Biochemist: The target is a Nudix hydrolase domain-containing protein, with this sequence: MNRAARGRRRDGYRSHRGSPRPFPLHPRGPVRRLLARLWRLLRPVQSRLMWLLNAKFVVGVTGVVRDDEGRVLLLRHRMWPPGRQWGLPSGFAHKGEDFRQTVVREVKEETGLDVEAGRLVMLNSGFRTRLEIAYEARLLGGELRLDPFEILEARWCRPDDLPEDVQPVCHPLVRGETVP

The starting minibinder has this one: GSARRAFYSALEAEFQAFMEDYMAFLNQPANARAQARLLFGSDTPEDVDRAIRFVAWFLRDIRRRIRRLRDQ

Modelled complex:
Amino acid sequence: MNRAARGRRRDGYRSHRGSPRPFPLHPRGPVRRLLARLWRLLRPVQSRLMWLLNAKFVVGVTGVVRDDEGRVLLLRHRMWPPGRQWGLPSGFAHKGEDFRQTVVREVKEETGLDVEAGRLVMLNSGFRTRLEIAYEARLLGGELRLDPFEILEARWCRPDDLPEDVQPVCHPLVRGETVP
Amino acid sequence: GSARRAFYSALEAEFQAFMEDYMAFLNQPANARAQARLLFGSDTPEDVDRAIRFVAWFLRDIRRRIRRLRDQ
């Protein structure tokens, strides 16, 4: 039952046959058996070893929330610098959370509103220890409730009429552009 | 109970004051640039803005956790 092989059973569409592809035989036998034995002995810690040896990223998630009129939700953040306080709902993804769930959670936490996350519109992976992603989201309902420790003001803005002090990255996202 | 809620309410208030102090510290350009260099290895204007947002998100997540403990 532990066949590796989707392989040759469905070879009806590939009727030519290649020769069986072996590679150096000497390393396969005793080395492979030793590696398999060692790997089995390490099973209790395999996931930690994999985690330790691989890159780790903090993931920032942004939601482009639109109402039925096509306006986009912008928030003035209490803790952001003067002149750059306006931005889209956003925050870090949590462990075990689908990134669309991150959008829904952050919008709920910041504004009390209910949204449905849609298509991915930005993935930026050129950073050393972080990823930034954005999704479209649709307003479903809910009552606006702002936590004043986080959000000073919420505004539904037309895409062509944004606050002057909005974060620059918001402009292409609000216009519906996919950001590379 | 009531003592537990009072403890976490006080903790949340102290953490909020710390957050405001640190974000005000980051409003000074040299401090924001240093933060960006620490987090990202660069201090371009874009990375400075990212660094400020990341710190704000991080501190906000901590305050939200304290609030949830208060309300349990």
């Amino acid at each position: 039952m532990n066949r590796a092989a989707r392989g040759r059973r469905r070879d009806g569409y590939r009727s030519h046959r290649g020769s069986p592809r072996p590679f150096p035989l000497h390393p396969r036998g005793p080395v492979r058996r030793l590696l398999a034995r060692l790997w089995r002995l390490l099973r209790p810690v395999q996931s930690r070893l994999m985690w330790l040896l691989n890159a780790k990223f903090v993931v920032g998630v942004t939601g482009v929330v639109r109402d039925d009129e096509g306006r986009v939700l912008l928030l003035r953040h209490r803790m952001w610098p003067p002149g750059r306080q306006w931005g889209l709902p956003s925050g870090f993804a949590h462990k075990g959370e689908d990134f669309r769930q991150t959008v829904v959670r952050e919008v709920k936490e910041e504004t009390g509103l209910d949204v449905e996350a849609g298509r991915l519109v930005m993935l930026n992976s050129g950073f050393r220890t972080r990823l930034e992603i954005a999704y479209e989201a649709r307003l479903l309902g809910g009552e606006l409730r702002l936590d004043p420790f986080e959000i000073l003001e919420a505004r539904w803005c037309r895409p062509d009429d944004l606050p002057e002090d909005v974060q620059p990255v918001c402009h292409p996202l609000v216009r519906g552009e996919t950001v590379p | 109970g009531s003592a537990r809620r009072a403890f976490y309410s006080a903790l949340e208030a102290e953490f909020q004051a710390f957050m405001e102090d640190y974000m005000a510290f980051l409003n000074q350009p040299a401090n924001a640039r240093a933060q960006a260099r620490l987090l990202f290895g660069s201090d371009t204007p874009e990375d400075v803005d990212r660094a400020i947002r990341f710190v704000a998100w991080f501190l906000r997540d901590i305050r939200r956790r304290i609030r949830r403990l208060r309300d349990q």

Structural biologist: Every structure and every effect on binding here is a computed prediction, not a measurement.

Biochemist: The first step is F54→D, in the binder's third helix. What happens?

Structural biologist: Predicted binding is far stronger, and this variant becomes the template, the design that further changes are made on. The phenylalanine lies against the target's F92, R130 and E132. Aspartate still touches F92 and R130 and forms a salt bridge with the arginine, while the binder's D47 gives up its own bridge to it. A negative charge seems to suit this spot better than an aromatic ring.

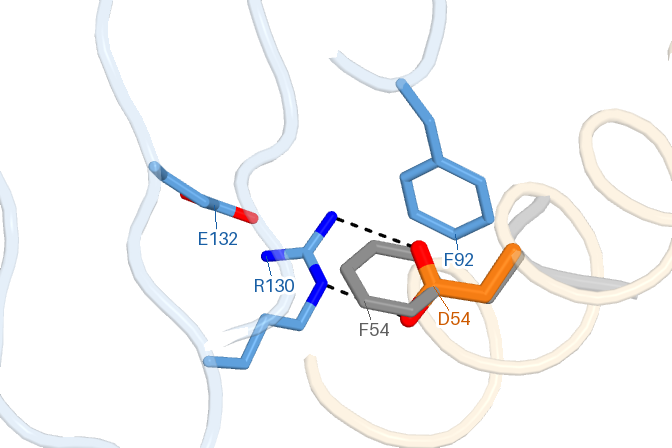
F54→D beside target F92, R130 and E132, with the old side chain gray, the new one orange and the target's residues blue. In every panel, a dashed line is a polar contact in that particular model; the description keeps to bonds found in a majority of the models.

Biochemist: What about D54→Y at the same position?

Structural biologist: That is a much poorer predicted binder, so D54 stays. Tyrosine rests on the target's V58 and F92 but cannot form the salt bridge with R130. The binder's D47 pairs with that arginine again, while its E20 and R53 lose their bridges to target R78 and E132. Hydrophobic contact apparently cannot substitute for the charge here.

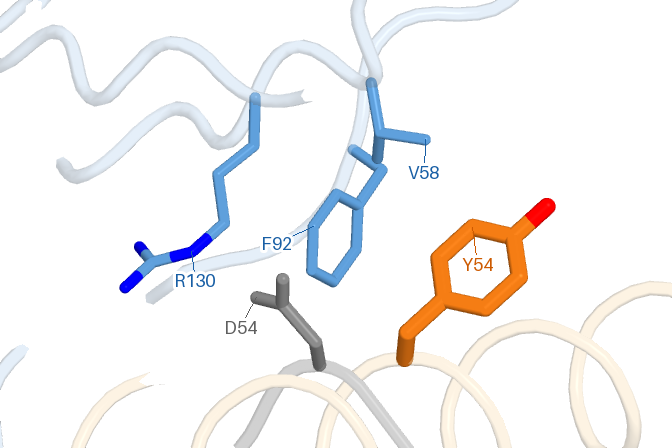
D54→Y with target V58, F92 and R130.

Biochemist: Further along that helix, how does R64→Y fare?

Structural biologist: It is predicted to bind far worse, and the template keeps R64. Although close to the target's positive R105, this arginine pairs with target E106 and E150 and leans on E109. The tyrosine variant cannot be placed reliably, so its contacts are unknown, but removing a positive charge from this acidic patch is a plausible cause.

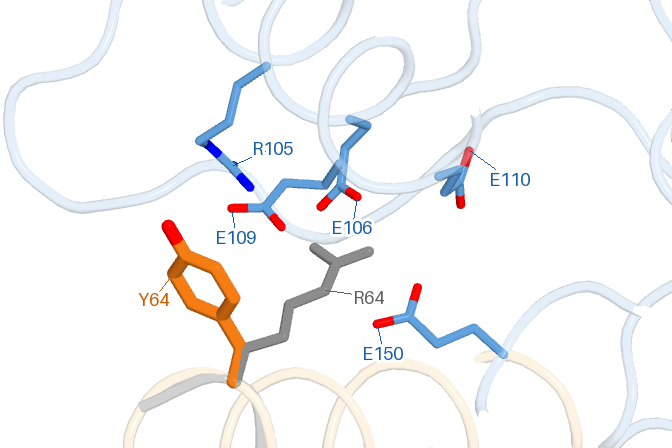
R64→Y, with the variant overlaid on the earlier design's pose, near target R105, E106, E109, E110 and E150.

Biochemist: And D49→A, toward the start of the third helix?

Structural biologist: Predicted binding is about the same, so the template stands. Aspartate forms a salt bridge with the target's R84, whereas alanine only grazes R84 and Q167. Hydrogen bonds from binder R53 to target Q167 and from binder D61 to target H94 also disappear. These polar contacts look dispensable in this setting.

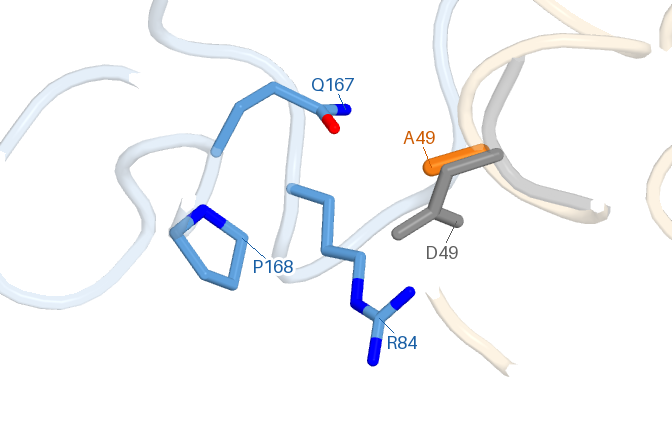
D49→A beside target R84, Q167 and P168.

Biochemist: What does M23→W do in the first helix?

Structural biologist: The predicted effect is neutral, and the change is not kept. Like methionine, tryptophan sits against the target's M79, and it adds a hydrogen bond to that residue's backbone. The binder's M19 and E20 pick up target F149, with E20 leaving M79. The contacts are rearranged with no evident net gain.

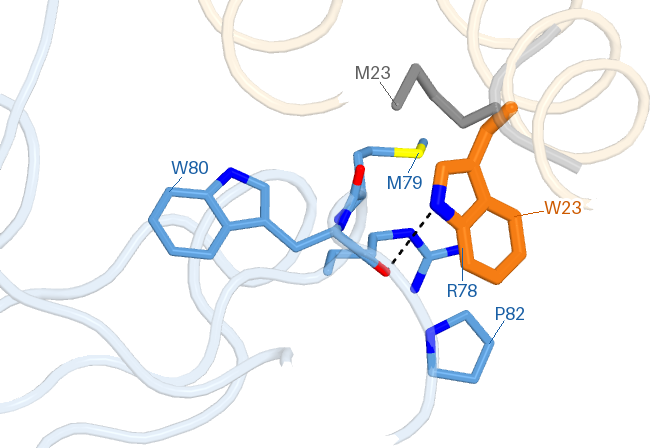
M23→W among target R78, M79, W80 and P82.

Biochemist: In the second helix, what comes of F40→E?

Structural biologist: It is a far better predicted binder, so E40 joins D54 in the template. Phenylalanine lies against the target's R130. Glutamate instead settles against F127 and R128 in the same target loop and hydrogen bonds to the backbone of R128. Loops often expose backbone NH groups that a carboxylate can use and a phenyl ring cannot, which may explain the gain. Elsewhere, binder N27 gains a hydrogen bond to the backbone of target M79, and binder M19 and E20 move from M79 to target F149.

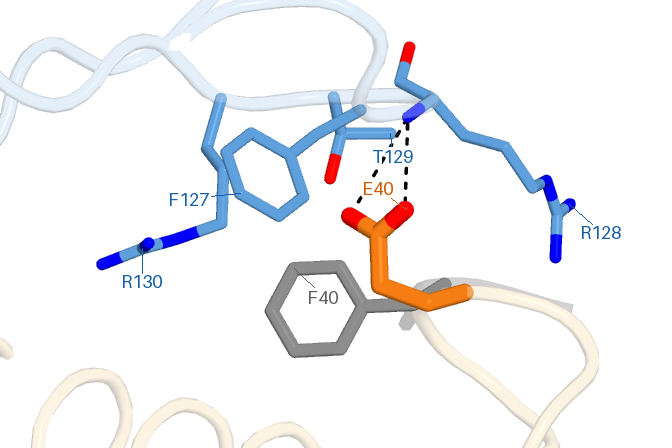
F40→E alongside target F127, R128, T129 and R130.

Biochemist: Next door, in a binder loop, comes G41→L. What is the result?

Structural biologist: Predicted binding is much weaker, and glycine stays. Glycine only brushes the target's R128, and leucine finds no lasting partner. Meanwhile the binder's E40 loses its contact with target F127 and its hydrogen bond to R128, and binder N27 loses its bond to target M79. Glycine allows backbone shapes that leucine disfavors, so it may help position E40.

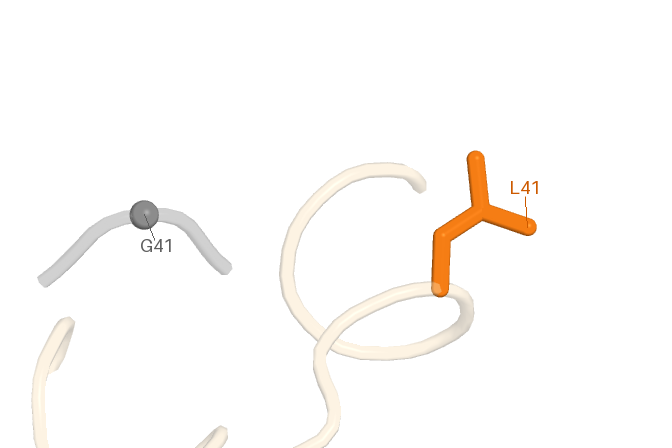
G41→L, with the old binder overlaid on the new pose and no target residue close enough to draw.

Biochemist: Back in the first helix, how about M19→F?

Structural biologist: It is predicted to bind about equally well, so M19 remains. Methionine touches the target's F149, and phenylalanine reaches both F149 and M79. Either hydrophobic side chain appears adequate, and the wider reach brings no clear benefit.

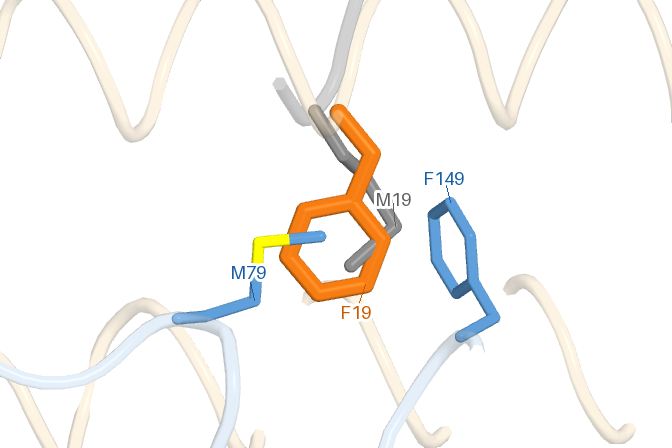
M19→F with target M79 and F149.

Biochemist: What if position 49 takes a different change, D49→Q?

Structural biologist: The predicted effect is strongly negative, and the template keeps D49. Glutamine stays against the target's R84 but loses the salt bridge and the contact with Q167. Alanine lacks that bridge too and is tolerated in the earlier template, so charge alone is a poor explanation. Farther away, binder N27 loses its links to target M79 and P82, and binder E40 leaves target F127. Those losses may matter, but the local contacts do not explain so large a drop.

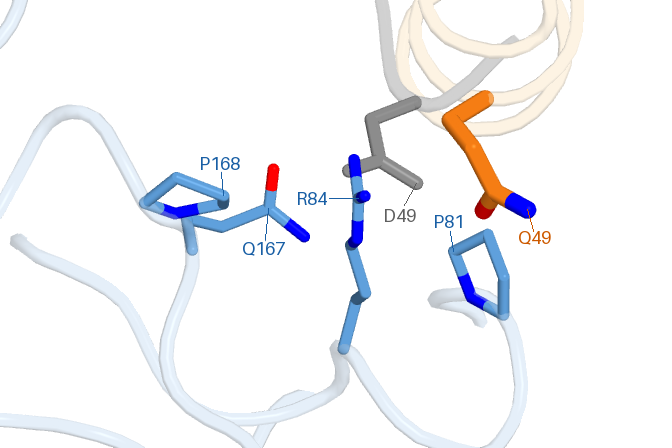
D49→Q near target P81, R84, Q167 and P168.

Biochemist: How does R60→P turn out, in the middle of the third helix?

Structural biologist: This is a far poorer predicted binder, so R60 stays. The arginine forms salt bridges with the target's E106 and E110, hydrogen bonds to the backbone of S90 and rests against E150. The proline variant has no trustworthy placement on the target. Proline lacks the charge and tends to disrupt helices, and either could be responsible.

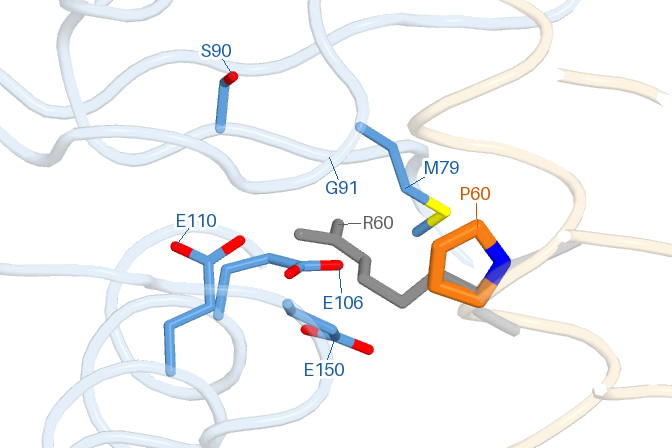
R60→P with target M79, S90, G91, E106, E110 and E150.

Biochemist: Returning to position 54, what does D54→V give?

Structural biologist: Much weaker predicted binding, so aspartate is retained. Its contact with the target's F92 and its salt bridge to R130 are gone, and the binder shifts, leaving valine against target W39. Binder E40 also loses its hold on target F127 and R128. With phenylalanine, tyrosine and valine all trailing aspartate, the charge pair with R130 looks like an anchor.

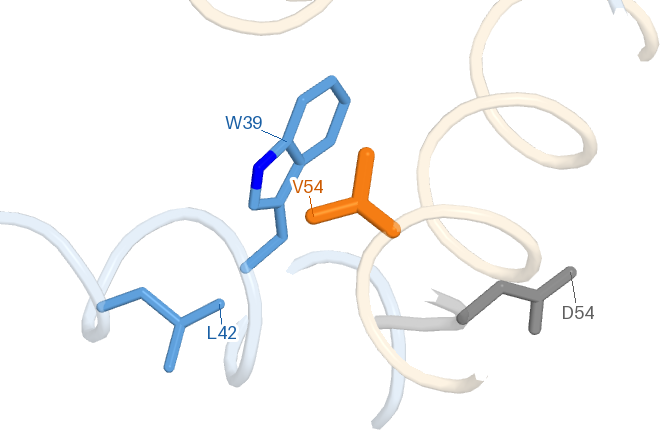
D54→V, with the old binder overlaid on the new pose, near target W39 and L42.

Biochemist: One helical turn earlier, what about R50→L?

Structural biologist: Predicted binding hardly moves, and the template is unchanged. Arginine forms a salt bridge with the target's E132 but also sits near the like charge of R130. Leucine keeps the contacts with target F127 and R130, and its backbone hydrogen bonds to R130. Binder E40 gains a bond to the backbone of target T129, while binder R53 loses its bond to target Q167. Losing an attraction and a repulsion together may roughly cancel.

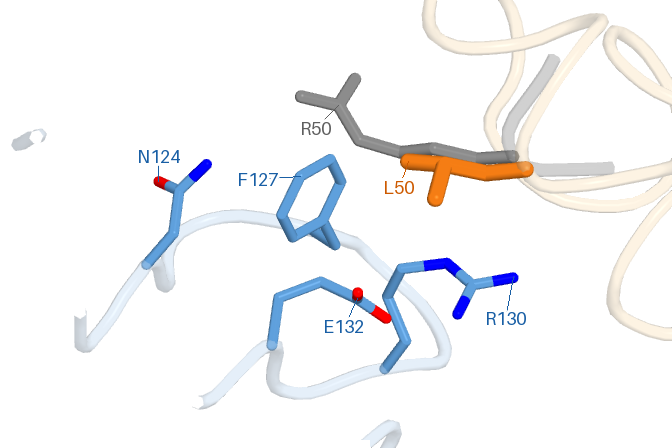
R50→L among target N124, F127, R130 and E132.

Biochemist: The next step is A56→L, also in the third helix. How does it do?

Structural biologist: It is a comparable predicted binder and is not carried forward. Alanine scarcely reaches the target's M79 and W80, whereas leucine nestles against both. There seems to be room for a larger side chain, though filling it this way makes little difference.

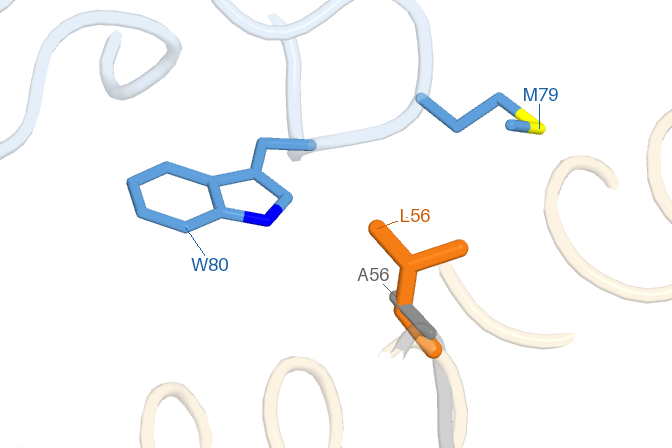
A56→L beside target M79 and W80.

Biochemist: And A56→Y?

Structural biologist: That one is predicted to bind better, and Y56 enters the template alongside E40 and D54. Tyrosine lies against the target's M79 and W80, as leucine does, and also reaches H77. A broad aromatic ring may fit this histidine and tryptophan surface better than a branched aliphatic chain. Among the changes around it, binder E20 gains contact with target R78, which could contribute too.

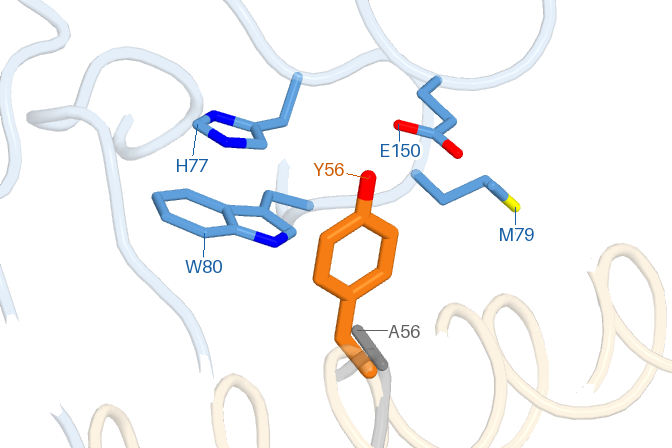
A56→Y with target H77, M79, W80 and E150.

Biochemist: What follows from E20→I in the first helix?

Structural biologist: The predicted effect is negligible, so E20 stays. Glutamate touches the target's R78 and F149 and forms a salt bridge with R78. Isoleucine keeps only the F149 contact. The bridge therefore seems to add little, as often happens when charged groups can be satisfied by water instead.

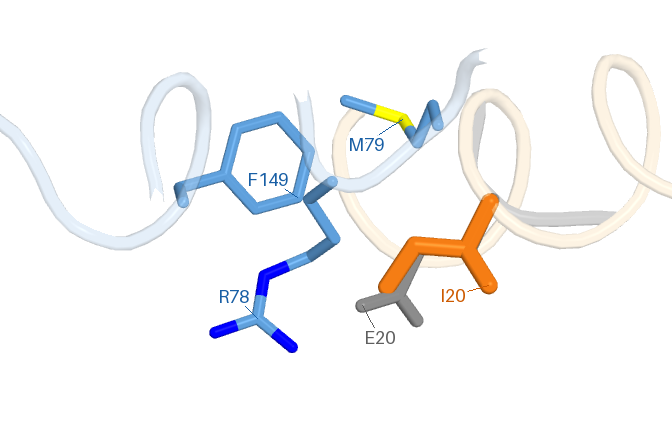
E20→I near target R78, M79 and F149.

Biochemist: How does Y56→Q compare with the template?

Structural biologist: It is predicted to bind much worse, and tyrosine remains. Glutamine touches and hydrogen bonds to the target's W80 but loses H77 and M79. The binder also repositions: its F58 meets target M50, L53 and N54, while its M19 and E20 leave target F149. Since small alanine is tolerated here, lost bulk is probably only part of the story, and a polar amide may be unwelcome on this largely nonpolar patch.

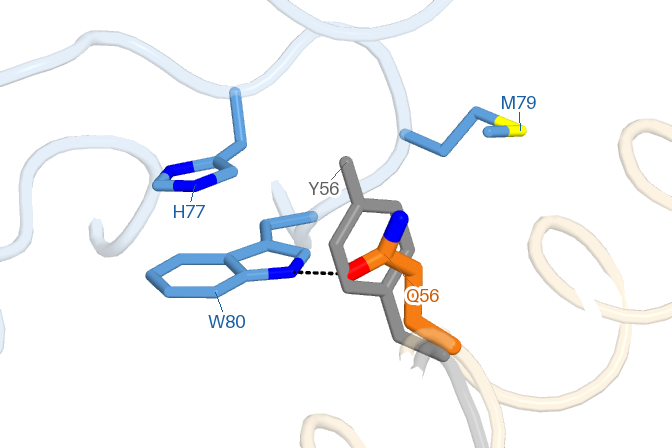
Y56→Q, with the old binder overlaid on the new pose, beside target H77, M79 and W80.

Biochemist: What about Q16→M, in the first helix?

Structural biologist: Predicted binding is essentially unchanged, and Q16 is kept. Both side chains rest on the target's F149, so that contact appears to accept either a polar or a nonpolar residue of similar length. Binder E20 no longer lies against target R78 and F149, at no apparent cost.

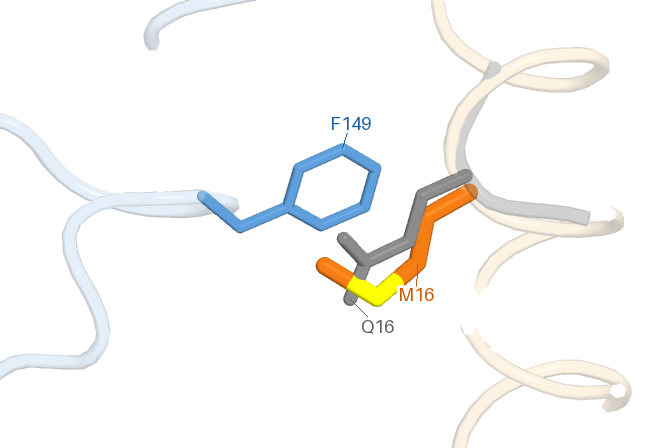
Q16→M next to target F149.

Biochemist: And I52→V, in the third helix?

Structural biologist: It is neither a better nor a poorer predicted binder to any clear degree, so I52 stays. Valine is a carbon smaller but still meets the target's P81, which seems to be enough. Binder D54 gains close contact with target R130, while binder D49 sits less snugly against target R84.

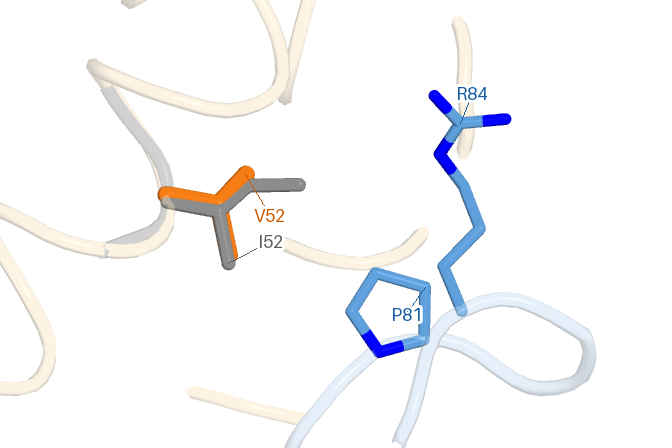
I52→V with target P81 and R84.

Biochemist: Which design comes out best overall?

Structural biologist: The one carrying F40→E, F54→D and A56→Y. It is a far better predicted binder than the starting design, and its interface is modelled with confidence. Its sequence is: GSARRAFYSALEAEFQAFMEDYMAFLNQPANARAQARLLEGSDTPEDVDRAIRDVYWFLRDIRRRIRRLRDQ

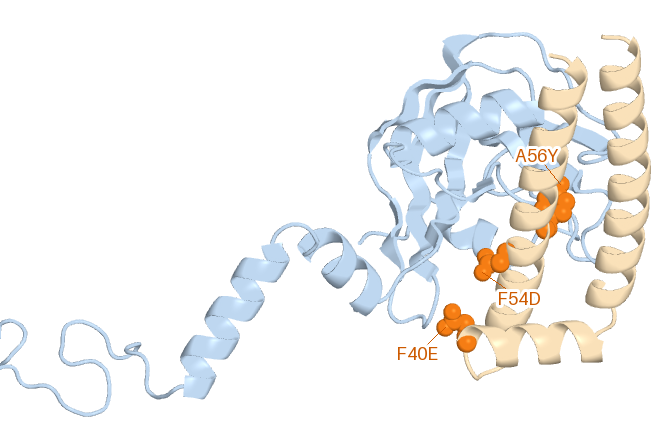
The whole final complex, with the target pale blue, the binder pale orange and the side chains that differ from the start shown as orange spheres.

Biochemist: So what does this target want from a binder?

Structural biologist: The predictions favor an interface carried by the binder's third helix, with charges matched patch by patch. That means aspartate at 54 facing the target's R130, and arginines at 60 and 64 facing the acidic cluster of target E106, E109, E110 and E150. They favor tyrosine at 56 against target H77, M79 and W80, and glutamate at 40 reaching the backbone of target R128 and T129, with glycine kept at 41. Binder W57 lies over target G60 and S90 through F92, and binder R63 and R67 pair with target D147, but no step tests those residues.

Binder positions 16, 19, 20, 23, 50 and 52 each accept the hydrophobic replacement tried, without a predicted gain, so an extra contact is no guarantee of improvement. The predictions argue against aromatic or hydrophobic residues at 54, leucine at 41, proline at 60, tyrosine at 64, and glutamine at 56 or, for less clear reasons, at 49.